# A nanobody against the Bacillus competence transcription factor

The target was the competence transcription factor from Bacillus: MKKVVNLITKKTMAIAPAYDLEHESIIYEVDRTFFSKKRPLEILDDACICRCSTYEGRIRAVRRKLGHYKKTPLMISPDEMLYAFPTKSPERYDCIWVFPRHVKDWREAGENALMVRFFNGLEITVNCSSYTFKRQKEKTADCLMHFSDPPFVHIKGFSAIKKETEKI

The starting nanobody, numbered sequentially rather than by an antibody scheme, was: EVQLVESGGGLVQPGGSLTLSCAASGFTVSNWKMAWYRQAPGKKRELVAGIKPDGNTYYMDSVKGRFTISRDNAKNSVYLQMNSLRAEDTAVYYCAARDPRIIGGEIYWGQGTLVTVSS

Computed backbone of the complex, before any changes:
């Protein structure tokens, strides 16, 4: 694909290989589901490029800063709190990307398969163990806490500055 | 050498049931994307149901709860169980397959099997 188009928003819940044979990806949003001819990694890289970065650059930053080297969560946009994690190695054709902010819960659905439920009621089957899914959510929460946490100085510093000024 | 042979079509009354079968050769059904499409006279072909190698399934809205896609790896076959059939389900049904590892890879089609839902 030659044209860069952002398909990732705050409504994005998951990106998976498409069921439709003429498309590569299915994208689940809170209000709709649609197909794309782009593969999941192309969609994610485009989303990073639209935010002045690349897929590889964002992955490298997470690896170097937090040490999550396998199935590394993607920091798409810390300002928008947009993070996703893969269910398998991203190079696999069957890798599913999950946006944990939309995940309500999950249950086992067979060997290395989960039924994941989103807050909007949609359920999808994902291809990993419950242990792996939980670990991926934890790694992604670590990314959120590190890269998106409001600056302590912005919130706490504002309060601390007022408090210190009044004492002096 | 990739072949898909559908069977199980026929005439059925509204509210009835049919099971479509797709026997595959030249590849392993559990490793490929498998789907059922249908085409009614004068209309575009539409995706009815699909199953991916990981077992995830998809159904178009008008057939959810009525149709079930499944596969039998021992028989290298894919099935479409169609329940509560309606007149608008009348179409030629096609089994289709694609290797998901090949970007822009060839889609293989069966010859189709006719399903007619009528009184």
């Amino acid at each position: 694909m030659k044209k860069v188009v952002n398909l990732i928003t705050k409504k994005t819940m998951a990106i998976a290989p498409a069921y439709d044979l003429e498309h590569e990806s299915i994208i689940y949003e809170v209000d709709r589901t649609f197909f794309s001819k782009k593969r999941p990694l192309e969609i994610l890289d485009d989303a990073c490029i639209c935010r002045c970065s690349t897929y590889e650059g964002r992955i490298r930053a997470v690896r170097r800063k937090l040490g999550h080297y396998k199935k590394t969560p993607l920091m798409i946009s810390p300002d928008e709190m947009l993070y996703a994690f893969p269910t398998k190695s991203p190079e696999r054709y069957d890798c599913i990307w999950v946006f944990p902010r939309h995940v309500k819960d999950w249950r086992e659905a067979g060997e290395n398969a989960l039924m994941v439920r989103f807050f909007n009621g949609l359920e999808i089957t994902v291809n990993c163990s419950s242990y792996t899914f939980k670990r991926q959510k934890e790694k992604t929460a670590d990314c959120l806490m590190h890269f998106s946490d409001p600056p302590f100085v912005h919130i706490k510093g504002f309060s601390a500055i007022k408090k210190e000024t009044e004492k002096i | 050498e990739v072949q898909l042979v559908e069977s199980g079509g026929g005439l059925v009354q509204p509210g009835g049931s049919l099971t479509l079968s797709c026997a595959a050769s030249g590849f392993t059904v559990s490793n490929w994307k498998m789907a059922w499409y249908r085409q009614a006279p004068g209309k575009k072909r539409e995706l009815v149901a699909g199953i991916k190698p990981d077992g995830n399934t998809y159904y178009m809205d008008s057939v959810k709860g009525r149709f079930t896609i499944s596969r039998d790896n021992a028989k290298n076959s894919v099935y479409l169980q169609m329940n509560s059939l309606r007149a608008e389900d009348t179409a030629v049904y096609y089994c289709a397959a694609r290797d998901p590892r090949i970007i822009g890879g060839e889609i293989y089609w069966g010859q189709g099997t006719l399903v007619t839902v009528s009184s």

All structures and changes in binding described here were predicted by computation, and none was measured.

## The target's loops at Tyr19 and Tyr93

Grafting Tyr58→Val onto the starting nanobody left its predicted grip on the target about the same. Tyr58, in the binder's CDR2, had rested against the target's Tyr19, and the smaller valine still reached that ring, suggesting that the contact did not require an aromatic partner. Elsewhere, binder Tyr37 lost its hydrogen bond to target Asp20, while binder Lys52 and Asn56 drew away from target Pro17 and Tyr19, respectively. These losses carried no evident net cost, and the starting design remained the running best.

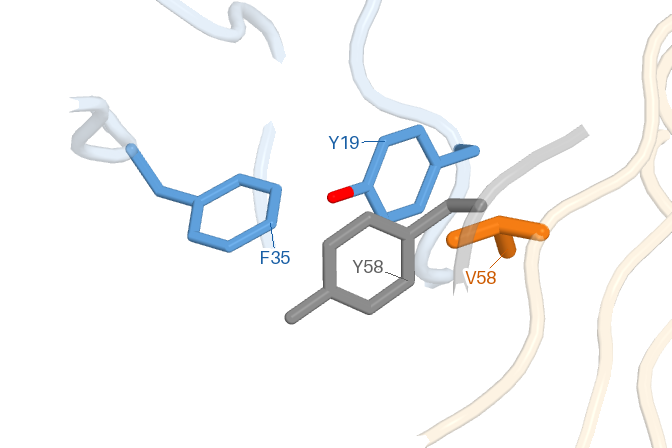
Tyr58→Val near target Tyr19 and Phe35, with the old side chain in gray, the new one in orange and the target's residues in blue. Dashes in these pictures mark polar contacts in a single prediction; the discussion ignores those that don't recur across predictions.

Variant Lys33→Glu was predicted to be a severely compromised binder. Lys33, in CDR1, had lain against the target's Leu21 and formed hydrogen bonds to the backbone of Ala18, Asp20 and His23 in the same target loop. With glutamate, the nanobody could not be placed reliably on the target. Lysine can donate hydrogen bonds to backbone carbonyls, whereas a carboxylate cannot and would probably be repelled by this acidic loop. The mutation was dropped.

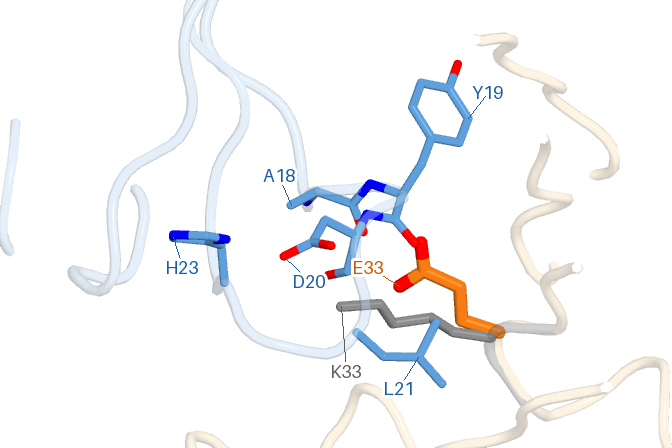
Lys33→Glu laid onto the earlier design's pose, with target Ala18, Tyr19, Asp20, Leu21 and His23.

With Lys33→Tyr + Arg98→Ile, predicted binding went down sharply. Arg98, in CDR3, had engaged the same loop as Lys33, lying against target Leu21, hydrogen-bonding to its backbone and forming a salt bridge with the nearby target Glu24. The double mutant had no dependable binding geometry and was discarded. Removing two flexible, positively charged donors beside an acidic loop was a plausible cause, although the damage could not be divided between the mutations.

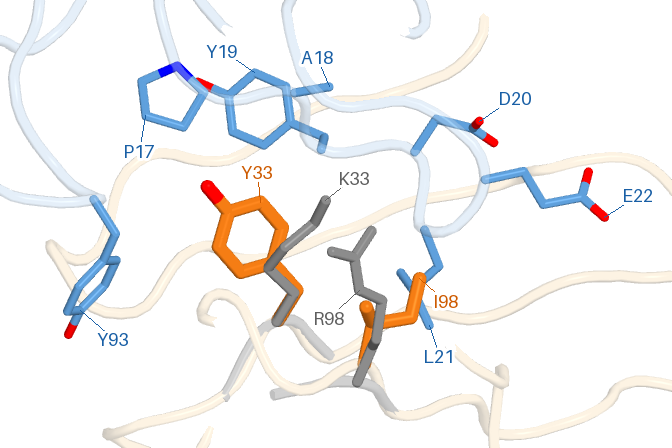
Lys33→Tyr + Arg98→Ile superimposed on the earlier design's pose, with target Pro17 through Glu22 and Tyr93.

Predicted affinity for the target after Pro53→Tyr + Asp54→Asn was reduced. In the running best, Pro53 of CDR2 sat against the target's Tyr93, and its neighbour Asp54 only grazed target Asp94 and Asn127. The variant's position on the target was too uncertain for new contacts to be read. Exchanging a compact, rigid proline for a large aromatic residue may have disturbed the fit of CDR2, but the asparagine could also have contributed. Neither mutation was kept.

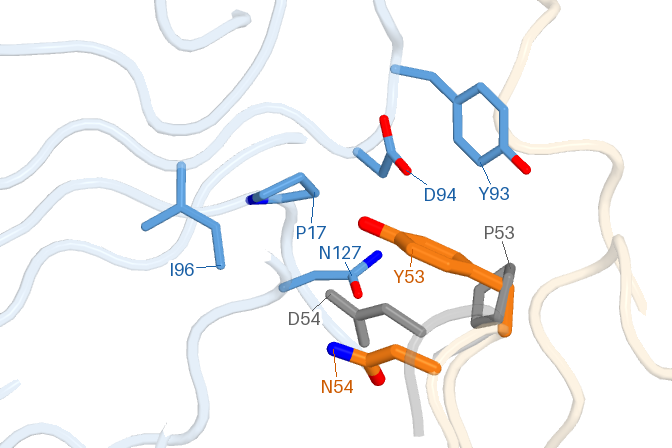
Pro53→Tyr + Asp54→Asn with target Pro17, Tyr93, Asp94, Ile96 and Asn127.

## CDR3 and the patch around the target's Arg39

The thing to know about Asn31→Asp + Ile103→Lys was that it strengthened the modelled interaction. Ile103, in CDR3, had simply leaned on the target's Arg39. Lysine preserved that contact, extended to target Glu24 and formed a salt bridge with Glu42 on a target helix. The backbone of binder Pro100 and Arg101 also gained hydrogen bonds to Arg39. These gains apparently outweighed the closeness of like charges, with binder Lys103 near target Lys2 and binder Arg98 near Arg39.

In CDR1, Asn31 had made no lasting contact, and aspartate merely brushed target Tyr93. The contacts therefore pointed toward the lysine, though this design alone could not separate the two mutations. Both entered the running best.

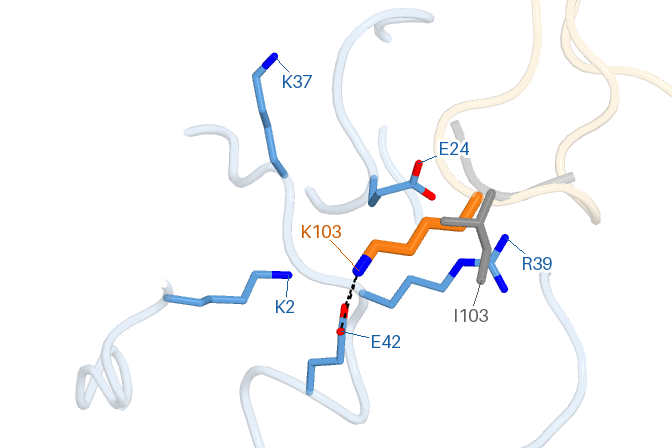
Ile103→Lys with target Lys2, Glu24, Lys37, Arg39 and Glu42.

In the Lys103→Asp variant, the computed bond with the target was weaker than in the running best. Aspartate found a salt bridge of its own, to target Arg39, but gave up the one to Glu42 and brought a negative charge close to both Glu24 and Glu42. Binder Arg101 lost its backbone hydrogen bond to Arg39 and its contact with target Tyr93, and binder Lys52 no longer rested on target Pro17. Although this patch offered partners of either sign, its glutamates seemed to set the preference. Lys103 stayed.

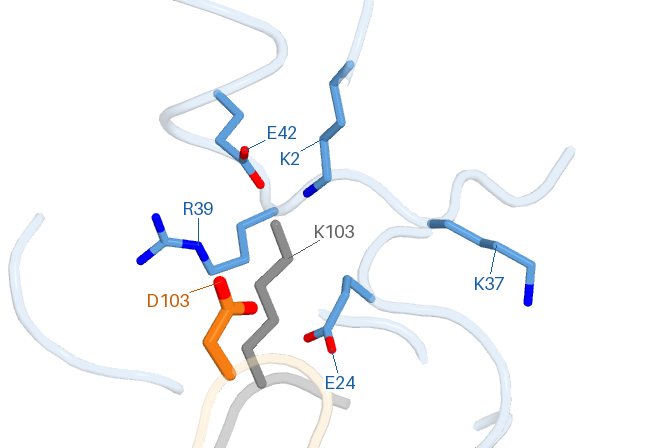
Lys103→Asp with target Lys2, Glu24, Lys37, Arg39 and Glu42.

## CDR1 and the target's Leu21

Grafting Lys33→Glu onto the running best, which now carried Asp31 and Lys103, greatly loosened its predicted grip. As before, the mutation removed the lysine that bonded to the target backbone at Ala18, Asp20 and His23 and lay beside Leu21, and no trustworthy complex emerged. The added CDR3 contacts evidently could not compensate for a reversed charge at this loop, so Lys33 was retained.

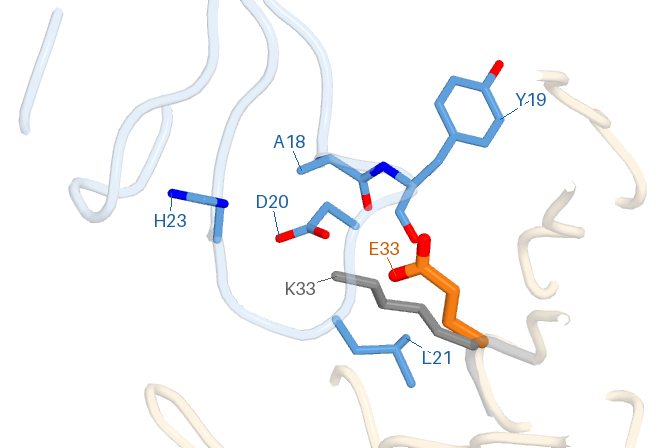
Lys33→Glu overlaid on the earlier design's pose, beside target Ala18 through Leu21 and His23.

Variant Ala35→Trp behaved in the predictions as a far poorer binder. Ala35 had touched the target's Leu21, a residue also contacted by binder Lys33, Tyr37, Arg98 and Ile107. With tryptophan, the nanobody found no convincing placement. The alanine's methyl group probably left room for the leucine among these larger neighbours, and an indole ring would have filled that room. The running best kept its alanine.

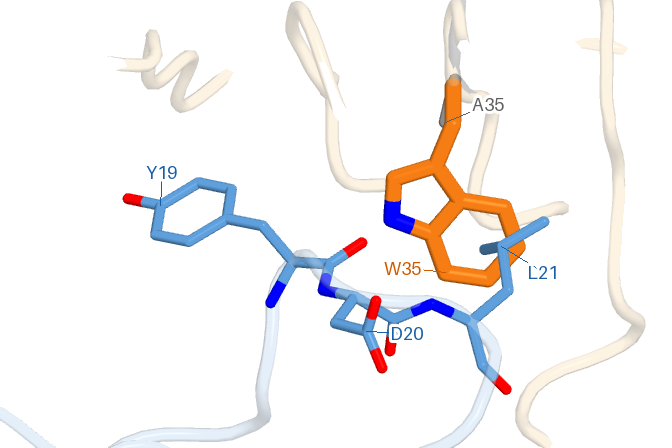
Ala35→Trp laid onto the earlier design's pose, with target Tyr19, Asp20 and Leu21.

## The CDR2 face

With Asp54→Thr + Tyr58→Leu, predicted binding fell steeply. In the running best, Asp54 touched and hydrogen-bonded to target Asn127, despite lying near the like charge of target Asp94, and Tyr58 rested on target Tyr19. The variant could not be positioned with confidence and was set aside. Valine had been tolerated at position 58 in the starting design, which cast some suspicion on the branched threonine. Leucine differs in shape from valine, however, and the contacts did not explain so large a loss.

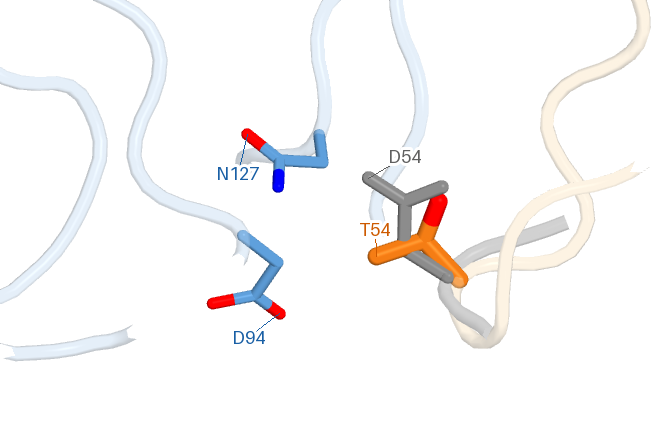
Asp54→Thr superimposed on the earlier design's pose, with target Asp94 and Asn127.

Predicted affinity after Lys52→Met was improved. Lys52 had hydrogen-bonded to the backbone of target Pro17 and lain against Pro17 and Tyr19, whereas methionine only skimmed Pro17, Ala18 and Tyr19. Binder Arg98 gained a hydrogen bond to the backbone of target His23, and binder Lys103 was no longer close to target Lys2. Against this, hydrogen bonds were lost from binder Tyr37 to target Asp20 and from the backbone of binder Thr57 to target Tyr19.

The contacts alone did not account for the gain. One possibility was that a neutral side chain cost less to withdraw from water than a charged one, beside a proline and an aromatic ring. Met52 was carried forward.

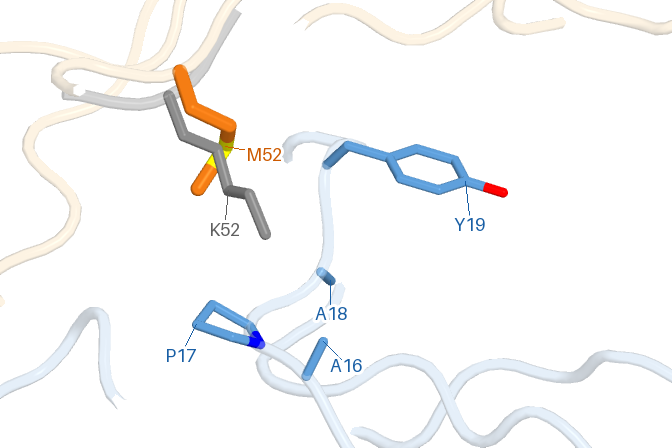
Lys52→Met with target Ala16, Pro17, Ala18 and Tyr19.

The main point about Trp32→Tyr + Tyr58→Gln was that it strengthened the predicted interaction. Glutamine maintained the contact with target Tyr19 and added a hydrogen bond to Tyr28, on a target strand. Its methylene groups and terminal amide seemed well matched to a site offering both a ring and a hydroxyl. Binder Tyr37 recovered its hydrogen bond to target Asp20, and Met52 settled against target Pro17, while binder Lys33 and Arg98 lost their bonds to the target backbone at Asp20 and His23, respectively.

Position 32, in CDR1, had no persistent contact with either side chain, though an indirect effect could not be excluded. Both mutations joined the running best.

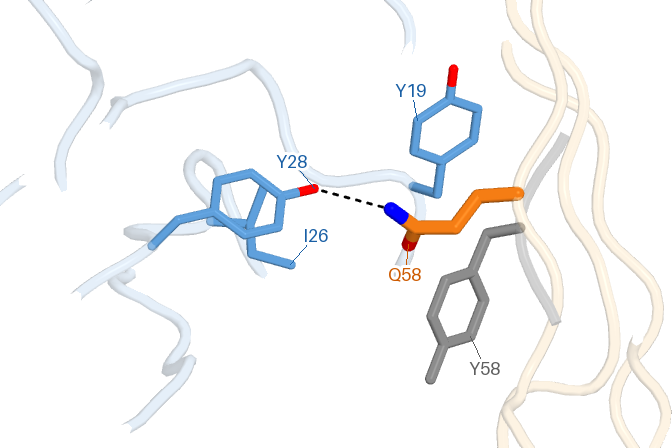
Tyr58→Gln with target Tyr19, Ile26 and Tyr28.

## Across the three CDRs

In the Gln58→Tyr + Lys103→Ile variant, the modelled bond with the target was far weaker than in the running best. Restoring these two starting residues preserved their contacts with target Tyr19 and Arg39, but removed the hydrogen bond to Tyr28, the salt bridge to Glu42 and the contact with Glu24. Binder Tyr37 and Met52 also lost their holds on target Asp20 and Pro17. Binder Lys33 regained its bond to the Asp20 backbone, and binder Arg98 moved clear of target Arg39, apparently to little benefit. The design was not kept.

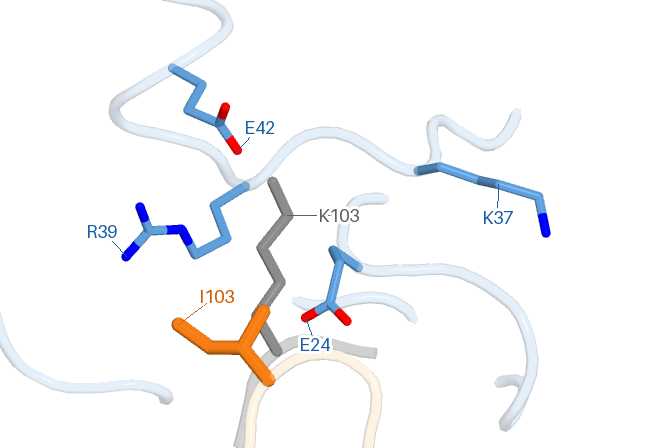
Lys103→Ile, from the double mutant, with target Glu24, Lys37, Arg39 and Glu42.

Grafting Lys103→Ile alone onto the running best loosened its predicted grip. Isoleucine still met target Arg39 but lost Glu24 and the salt bridge to Glu42, with no changes elsewhere. This isolated the value of the lysine, which was retained. The loss was also smaller than when position 58 had been reverted with it, suggesting that Gln58 made a contribution of its own.

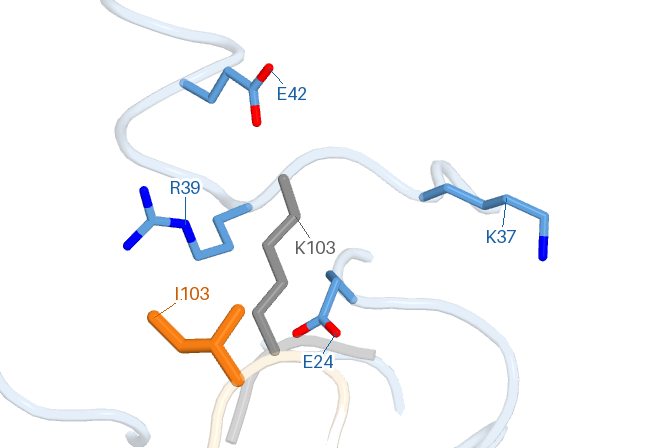
Lys103→Ile with target Glu24, Lys37, Arg39 and Glu42.

Variant Asp54→Asn + Lys103→His was computed to be a compromised binder. Asparagine removed the negative charge near target Asp94 but made only glancing contact with it and with Asn127. Histidine lay against target Arg39 and hydrogen-bonded to it, yet engaged neither Glu24 nor Glu42, and binder Pro100 lost its backbone bond to Arg39. Being shorter and mostly neutral, histidine was probably a poor substitute for lysine, although a cost from Asn54 remained possible. Both mutations were left behind.

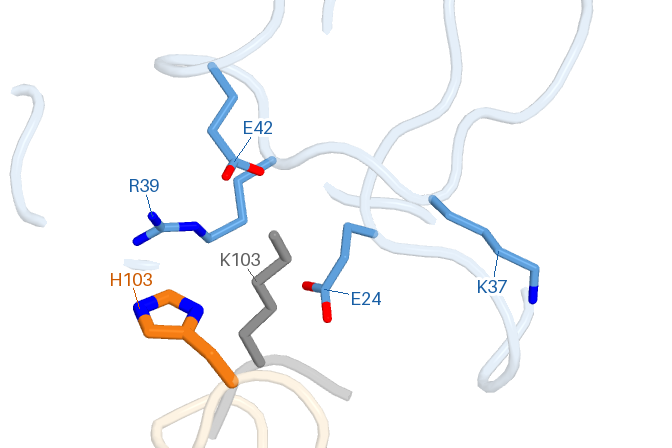
Lys103→His with target Glu24, Lys37, Arg39 and Glu42.

With Lys33→Met + Thr57→Met, predicted binding went down. Met33 rested against target Tyr19 and Leu21 but could not supply the lysine's hydrogen bond to the backbone of Ala18. At position 57, in CDR2, threonine and methionine alike scarcely reached Tyr19, so position 33 was the likelier, though unproven, source of the loss. Unlike the designs with glutamate or tyrosine there, this one still had a definable interface, perhaps because methionine resembles lysine in shape. The running best was unchanged.

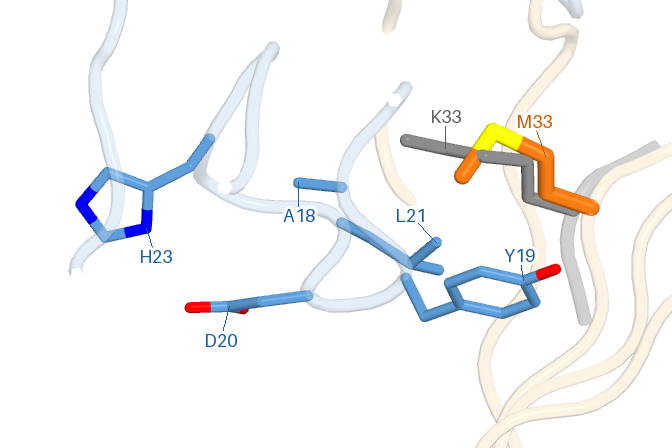
Lys33→Met with target Ala18, Tyr19, Asp20, Leu21 and His23.

## The interface as a whole

The best design overall carried Asn31→Asp + Trp32→Tyr + Lys52→Met + Tyr58→Gln + Ile103→Lys. It was predicted to bind far better than the starting nanobody, and its interface was modelled with confidence.

Its sequence was: EVQLVESGGGLVQPGGSLTLSCAASGFTVSDYKMAWYRQAPGKKRELVAGIMPDGNTQYMDSVKGRFTISRDNAKNSVYLQMNSLRAEDTAVYYCAARDPRIKGGEIYWGQGTLVTVSS

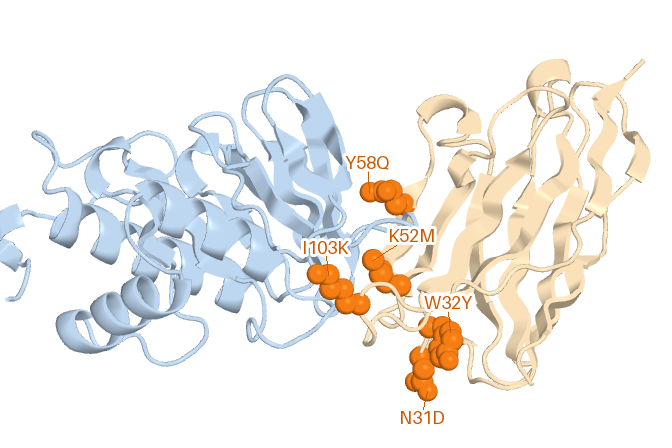
The whole final complex, with the target in pale blue, the binder in pale orange and the side chains that differ from the start as orange spheres.

The predictions favored a binder that surrounded the target's Leu21 and offered hydrogen bonds to its loop. Binder Lys33 and Arg98 provided long, positively charged donors, framework Tyr37 bonded to target Asp20, and a small Ala35 appeared to leave the necessary space. Binder Leu47 and Ile107 added nonpolar contact along that loop, while Pro53 and Pro100 met target Tyr93. Of these positions, only 33 and 35 were tested singly.

In CDR2, the predictions favored neutral methionine over lysine at 52, beside target Pro17 and Tyr19, and a glutamine at 58 that could touch Tyr19 while bonding to Tyr28. In CDR3, they favored a long, positive side chain at 103 that reached target Glu42. The separate value of binder Asp31 and Tyr32 remained unknown.

The changes to avoid, by the same predictions, were above all a negative charge at binder position 33 and bulk at 35, followed by an acidic or nonpolar residue at 103. Designs that replaced Pro53, Asp54 or Arg98 also fared poorly, but always with a second mutation, so the case for preserving those residues was less certain.